# Substitutions in a nanobody against a MazF family transcriptional regulator

The target is a MazF family transcriptional regulator from a marine sediment metagenome, possibly a single domain of the full protein.

Target sequence: MELRRGHIISINKKEWQHSKSKPYRPALVVIEGKGEYTIAAPITHVKKRNKYCIEIHSPDDLVEGSLKYKVSYIKVNDTQPISNKSIRKIIGRINQEKIKEVLTILDEILEKKLIK

Starting nanobody, numbered sequentially along the chain: DVQLVESGGGLVQAGGSLRLSCAASGFTFDDYVMYWGRQAPGKGREWVSGISLTGLKAAYASSVKGRFTISRDNAKNTLYLQMNNLKPEDTALYYCVKERVPLEPLHRRLSDDDYWGQGTQVTVSS

In silico complex, binder last:
């Protein structure tokens, strides 16, 4: 599959592997994956007051696809490499304004050395 | 293949200015933090400056802060270093550096495993 920055993907959480139907979580592609890994930020429906979390509204902030909840949060401070083998499918794509918002927060995180 | 080609070095008197450029190719330039490093005669390589993906945030070594400005033009795949009020201790081979993996901090020790250009010589006479 061809991944681009702004794609919302469904990923398999590695701690949840004991059922026929594996639990999957949404994540935002931040850096396009070329090979074994993609750099992605987790998405949650749990409200966060962390300044490094970005509120997204489905469908208003999406150019395609949808999320289960009307309001979700991109945890930009938790951006990390994920194995391409854990990616199930593309479920949507955020718009350019939201991409710009993500990159602005990411710049601040990188300046302050908050990503591990 | 990652290619980093520095230019703009030269001989300049103390107090002068130079602008270094780095033409980048072989990778998605705006996905990576970029750095300038330098190596003075008889010394190891040192971090000089780092710049975020968008170019809006930057970090500097204390020895150059207030005198040097890092910038990038993502449309032209080019990294810059504006060097003002140059001092003889700024004499070094200056390197454009790409992080090996995405999203490293702006301020960090650079590694031999990062991608380094061939460098451009800056010589500051007293």
């Amino acid at each position: 599959m061809e991944l681009r920055r702004g794609h919302i993907i469904s990923i398999n959480k590695k701690e949840w592997q004991h059922s026929k139907s594996k639990p999957y979580r949404p994540a935002l592609v931040v850096i396009e994956g070329k090979g074994e890994y993609t750099i992605a930020a987790p998405i949650t429906h749990v409200k966060k007051r962390n300044k490094y979390c970005i509120e997204i509204h489905s469908p208003d902030d999406l150019v395609e696809g949808s999320l289960k909840y009307k309001v979700s949060y991109i945890k930009v401070n938790d951006t990390q490499p994920i194995s391409n083998k854990s990616i199930r499918k593309i479920i949507g794509r955020i718009n350019q304004e939201k991409i710009k918002e993500v990159l602005t927060i990411l710049d601040e995180i990188l300046e302050k050395k908050l990503i591990k | 293949d990652v290619q980093l080609v520095e230019s703009g070095g030269g001989l300049v008197q103390a107090g002068g200015s130079l602008r270094l450029s780095c033409a980048a190719s072989g990778f998605t330039f705006d996905d990576y933090v970029m750095y300038w490093g330098r190596q003075a005669p008889g010394k190891g390589r040192e971090w000089v400056s780092g710049i975020s993906l968008t170019g809006l945030k930057a970090a500097y070594a204390s020895s150059v802060k207030g005198r040097f400005t890092i910038s990038r033009d993502n449309a032209k795949n080019t990294l810059y270093l504006q060097m003002n009020n140059l001092k003889p201790e700024d004499t070094a081979l200056y390197y454009c550096v790409k992080e090996r993996v995405p999203l490293e901090p702006l301020h960090r020790r650079l590694s031999d495993d990062d991608y380094w250009g061939q460098g451009t010589q800056v010589t500051v006479s007293s």

The structures, contacts and changes in binding described here are all a computational model's predictions; none was observed in an experiment, and whether any design binds is unknown.

## L to Y at position 53

Position 53 lies in CDR2. In the starting design, the binder's L53 made only slight contact with the target's R5, I31, L106, D107 and L110. The substitution put a larger, aromatic side chain with a polar hydroxyl in its place.

The design came out far behind in the prediction, and the starting design remained the running best. The model gave no dependable placement for the complex, so there are no new contacts to read. A likely reason is size: tyrosine may be too bulky for the space leucine occupied.

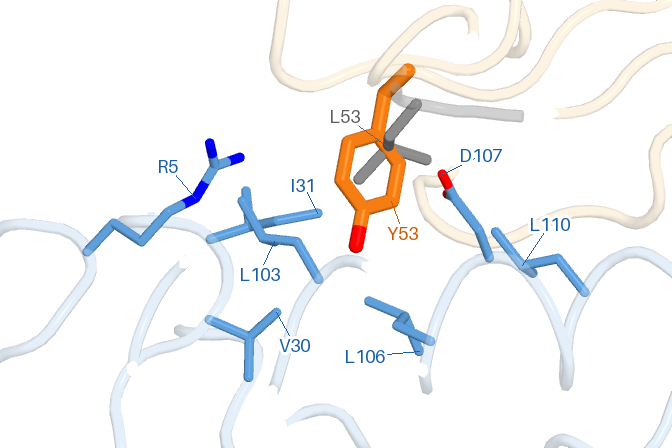
Close-up of L to Y at position 53, with the old side chain in gray, the new one in orange and target residues including R5, I31, L106, D107 and L110 in blue. Here and below, any dashes link polar atoms that lie close in one sampled model; the description keeps to bonds found in a majority of the models.

## L to R at position 110

The binder's L110, in CDR3, had no lasting contact with the target. The substitution exchanged a hydrophobic side chain for a long, positively charged one.

The predicted effect was positive, and this design became the running best. Yet R110 had no lasting contact with the target either, so the interface does not explain the gain. Arginine is more at ease in water than leucine, which may matter if this position is exposed, but that is only a possibility.

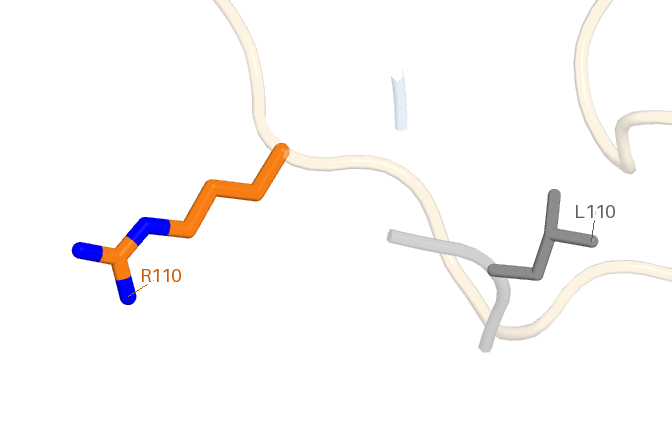
Close-up of L to R at position 110, with the old binder laid onto the new pose and no target residue near enough to be drawn.

## G to L at position 50

The binder's G50, in CDR2, came only marginally within reach of the target's L114. Leucine added a branched hydrophobic side chain where there had been none.

In the prediction this design fell far behind the running best, which was kept. No reliable pose emerged, and so no contacts can be compared. The added bulk probably had no room here, although the lost pose prevents a direct check.

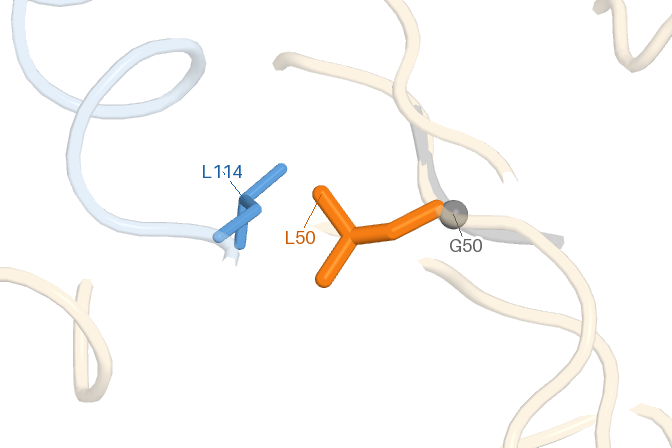
Close-up of G to L at position 50, with the target's L114.

## K to R at position 57

The binder's K57, in CDR2, lay against the target's D107 and E111 and formed a salt bridge with E111. Arginine kept the positive charge on a larger head group.

The prediction put the two designs about level, and the running best was unchanged. R57 touched D107, E108 and E111, with salt bridges to both glutamates. Elsewhere, the binder's W47 lost its contact with the target's I115, and P102 lost its contact with I39. These losses may have offset the extra salt bridge.

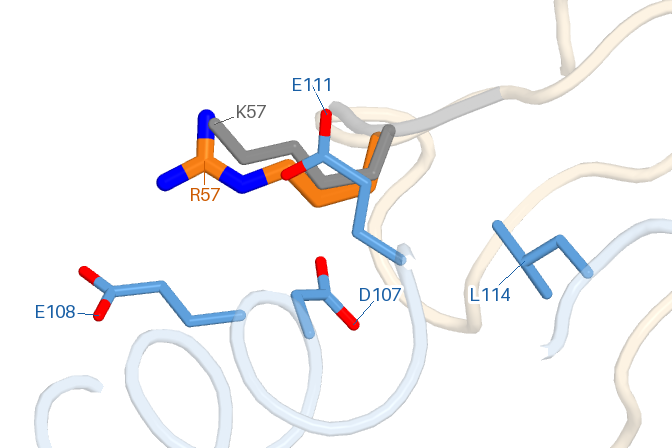
Close-up of K to R at position 57, with the target's D107, E108, E111 and L114.

## A to M at position 59

The binder's A59, near the end of CDR2, rested against the target's L114. Methionine offered a longer, flexible and largely hydrophobic side chain.

Hardly any change was predicted, and the running best stayed in place. M59 kept L114 and reached I115 as well, while the binder's P102 lost its contact with the target's I39. More hydrophobic contact at position 59 apparently brought no net benefit.

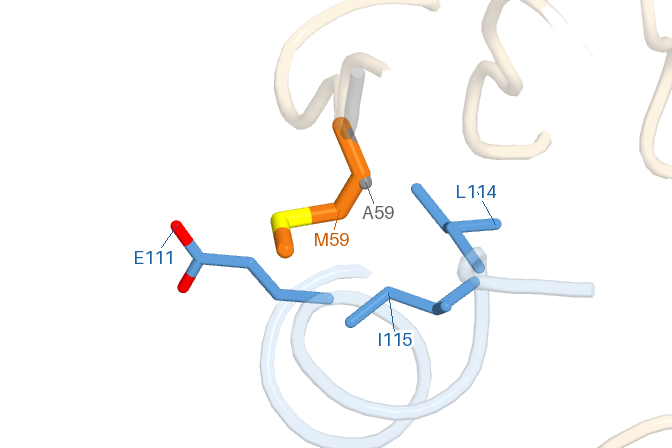
Close-up of A to M at position 59, with the target's E111, L114 and I115.

## K to I at position 57

This substitution returned to the binder's K57, which still touched the target's D107 and E111 and bridged to E111. Isoleucine removed the charge and left a hydrophobic side chain.

The predicted effect was negative, and the design was not carried forward. I57 still lay against D107 and E111, but without a salt bridge. The binder's S52 no longer packed on D107, and the backbone hydrogen bonds from L53 and T54 to D107 were gone, although A59 gained contact with I115. The likely reason is that an uncharged side chain suits two acidic neighbors poorly; arginine, which kept the charge, had held level.

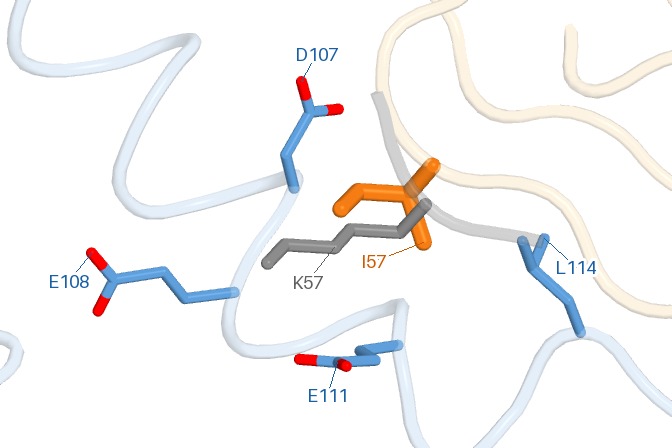
Close-up of K to I at position 57, with the target's D107, E108, E111 and L114.

## A to Q at position 59

Here the binder's A59, still resting on the target's L114, was replaced by glutamine, which is longer than alanine and ends in a polar amide.

This design came out ahead in the prediction and became the running best. The side chain of Q59 formed a hydrogen bond to the backbone of E111 and packed on L114 and I115. The binder's K57 lost its salt bridge with E111 in the same model. The new hydrogen bond may account for the gain, since methionine touched the same two hydrophobic residues without one and only held level.

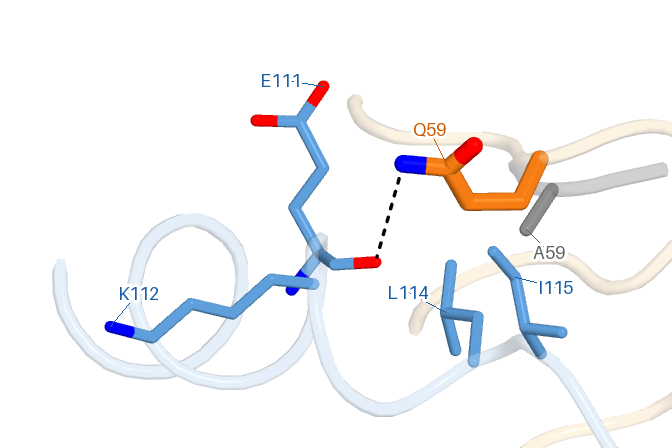
Close-up of A to Q at position 59, with the target's E111, K112, L114 and I115.

## S to V at position 52

The binder's S52, in CDR2, packed on the target's D107 and formed a hydrogen bond to it. Valine is similar in size but has no polar group on its side chain.

The design came out behind in the prediction, leaving the running best as it was. V52 touched more of the target, namely D107, L110, E111 and L114, and the binder's K57 regained its salt bridge with E111. However, K57 no longer packed on D107, and T54 lost contact with the target's L103. The lost hydrogen bond to the charged D107 probably outweighed the added hydrophobic contact.

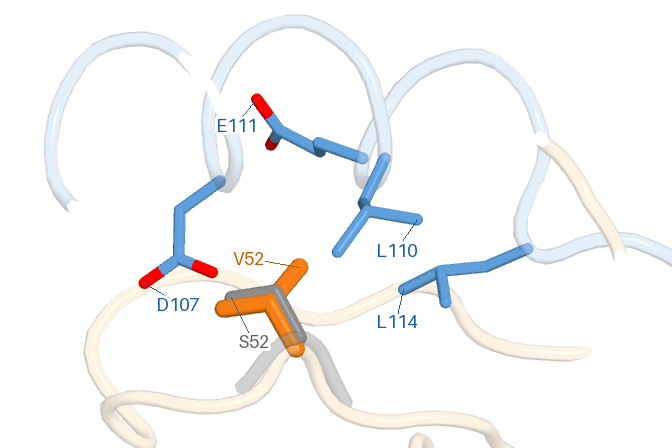
Close-up of S to V at position 52, with the target's D107, L110, E111 and L114.

## T to V at position 54

The binder's T54, in CDR2, packed on the target's L103 and D107, and bonded to D107 through both its backbone and its side chain. Valine has nearly the same shape but lacks the hydroxyl.

The predicted effect was positive, and the design became the running best. V54 kept both packing contacts and the backbone hydrogen bond, giving up only the side-chain one. Nearby, the binder's S52 reached the target's L110, G55 gained a backbone hydrogen bond to D107, and L56 touched T104. Valine's hydrophobic side chain may simply suit L103 better.

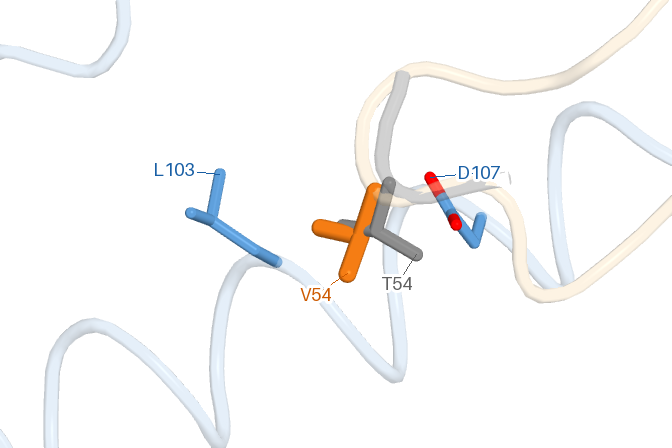
Close-up of T to V at position 54, with the target's L103 and D107.

## S to P at position 111

The binder's S111, in CDR3 beside R110, made only a glancing contact with the target's K116. Proline replaced its small polar side chain with a rigid ring.

The predicted change was negligible, and the running best was retained. P111 had no lasting contact with the target. With so little contact to lose, a near-neutral result is unsurprising.

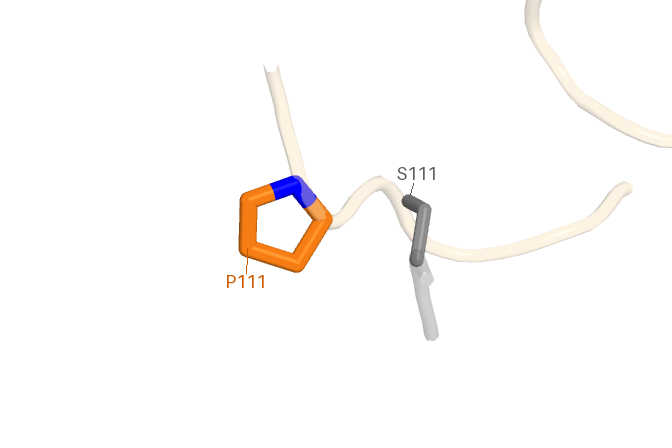
Close-up of S to P at position 111, with the old binder laid onto the new pose and no target residue near enough to be drawn.

## L to A at position 53

In the running best, the binder's L53 packed on the target's L106 and made a backbone hydrogen bond to D107. Alanine cut the side chain down to a single methyl group.

This design was predicted to be far behind, and it was set aside. The model reached no trustworthy pose. Alanine is probably too small to replace leucine's hydrophobic contact, just as tyrosine may have been too large.

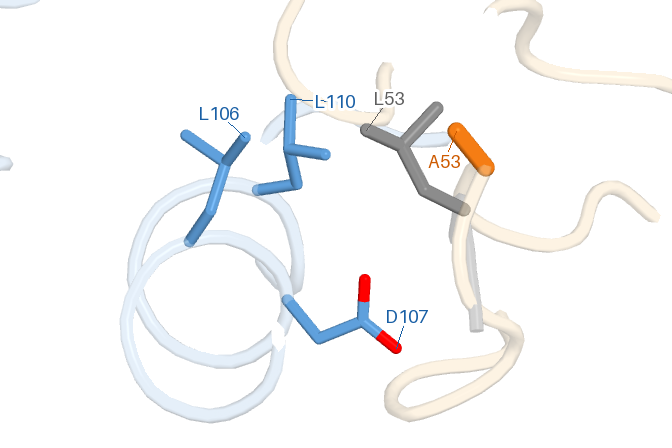
Close-up of L to A at position 53, with the variant laid onto the earlier design's pose and the target's L106, D107 and L110.

## V to G at position 54

The binder's V54 packed on the target's L103 and D107 and held D107 through a backbone hydrogen bond. Glycine removed the side chain altogether.

A large negative effect was predicted, and V54 was kept. The complex had no well-defined pose. The lack of any side chain to meet L103 is a plausible reason.

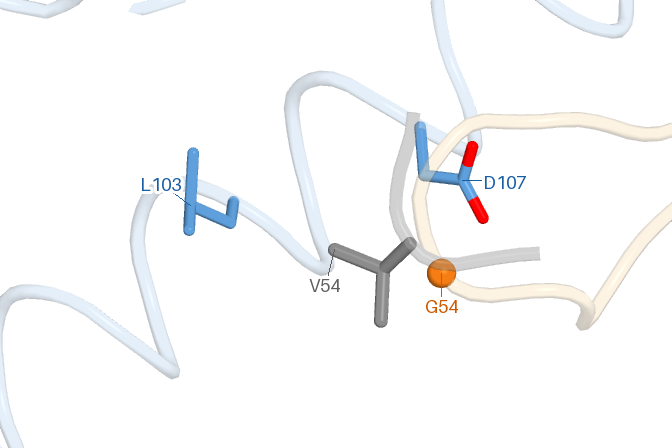
Close-up of V to G at position 54, with the target's L103 and D107.

## L to F at position 103

The binder's L103, in CDR3, packed on the target's I31, L106 and L110. Phenylalanine is also hydrophobic, but larger and aromatic.

The design finished roughly level with the running best and did not replace it. F103 kept L106 and L110, and exchanged I31 for I39 and T79. The binder's V33 and S52 lost contact with the target's L110, and Q59 lost its hydrogen bond to the backbone of E111. New contacts around the ring may have balanced those losses.

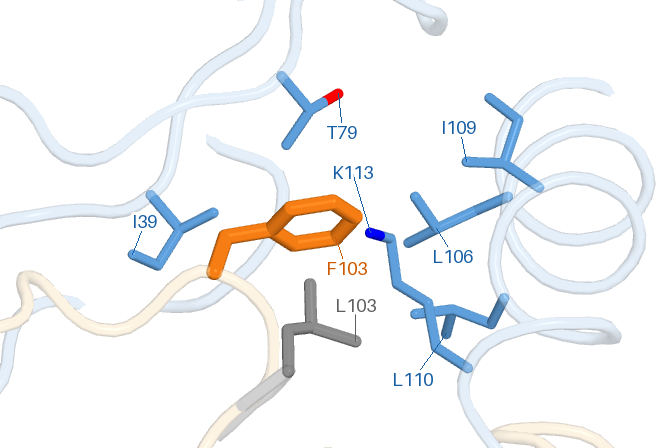
Close-up of L to F at position 103, with the old binder laid onto the new pose and the target's I39, T79, L106, I109, L110 and K113.

## G to S at position 50

The binder's G50 still sat at the margin of the target's L114. Serine introduced a small polar side chain.

The design came out far behind in the prediction, so glycine stayed. This happened even though the side chain of S50 formed a hydrogen bond to the backbone of L114; the only listed loss was the binder's V33 leaving the target's L110. The contacts do not explain so large a drop, though even a small side chain may be poorly tolerated here.

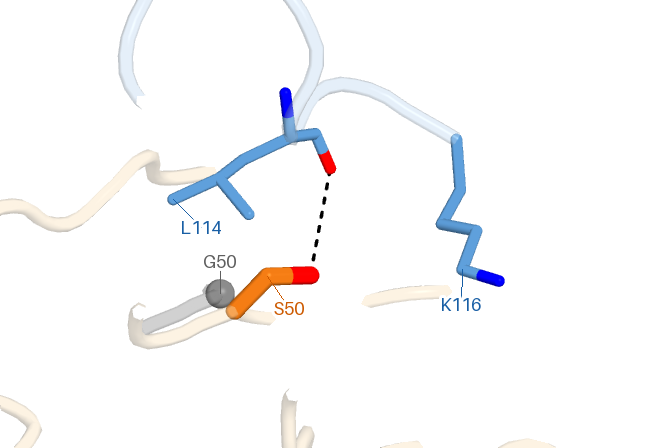
Close-up of G to S at position 50, with the target's L114 and K116.

## I to M at position 51

The binder's I51, in CDR2, scarcely met the target's L114. Methionine is also hydrophobic, but unbranched and more flexible.

The predicted effect was strongly negative, and the running best stood. The model offered no pose firm enough to interpret. I51 had little contact to lose, so the interface does not account for the result; the change in side-chain shape may have disturbed the loop itself.

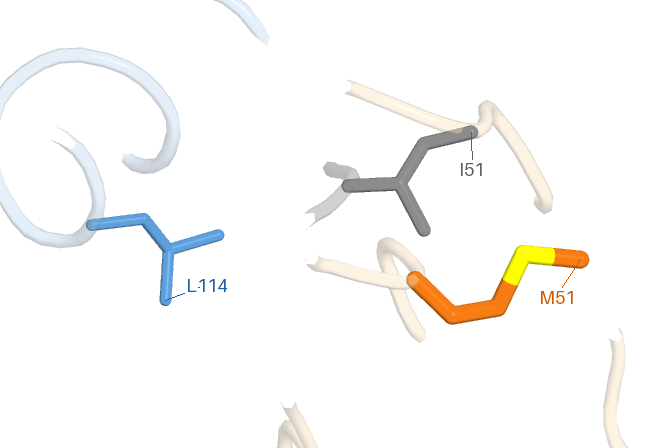
Close-up of I to M at position 51, with the target's L114.

## The final design

The overall best design carries R110, Q59 and V54, and was predicted to be far better than the starting nanobody.

Final sequence: DVQLVESGGGLVQAGGSLRLSCAASGFTFDDYVMYWGRQAPGKGREWVSGISLVGLKAQYASSVKGRFTISRDNAKNTLYLQMNNLKPEDTALYYCVKERVPLEPLHRRRSDDDYWGQGTQVTVSS

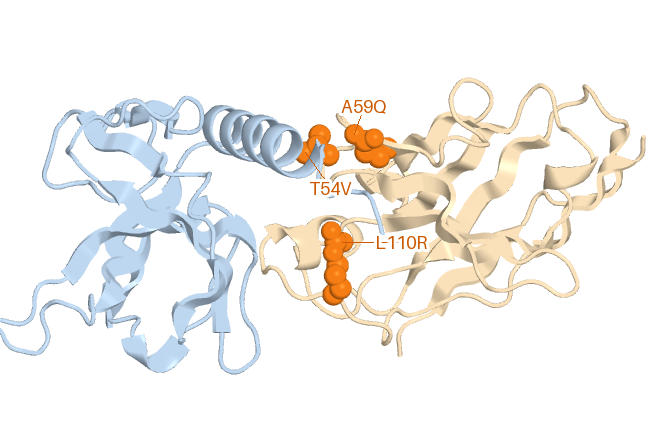
The whole final complex, with the target in pale blue, the binder in pale orange and the side chains that differ from the start as orange spheres.

## What this target wants from a binder

The predictions favor a CDR2 that combines hydrophobic contact with polar contact along the target's 103–115 stretch. At position 53, leucine was preferred to both a larger and a smaller side chain. At position 54, valine was favored over threonine, and glycine fared very poorly, which points to a compact hydrophobic side chain facing L103.

Polar groups matter where they meet a suitable partner. Serine at position 52 suits D107. A positive charge at position 57 suits the acidic D107 and E111, although its salt bridge with E111 does not by itself decide the ranking. Glutamine was the best choice tried at position 59, but its hydrogen bond also disappeared in a design that held level.

In CDR3, L103 offers a hydrophobic surface to I31, L106 and L110 of the target, and phenylalanine served about as well. Arginine at position 110 was favored for reasons the contacts do not show. The salt bridges from the binder's D31 to R5 and from its D114 to K116 also appear in the final model, but neither position was tested.

The predictions advise against adding a side chain at position 50, replacing I51 with methionine, or removing the charge at position 57. They also caution against judging a substitution by its contacts alone: V52 and S50 both gained contacts with the target and still came out behind.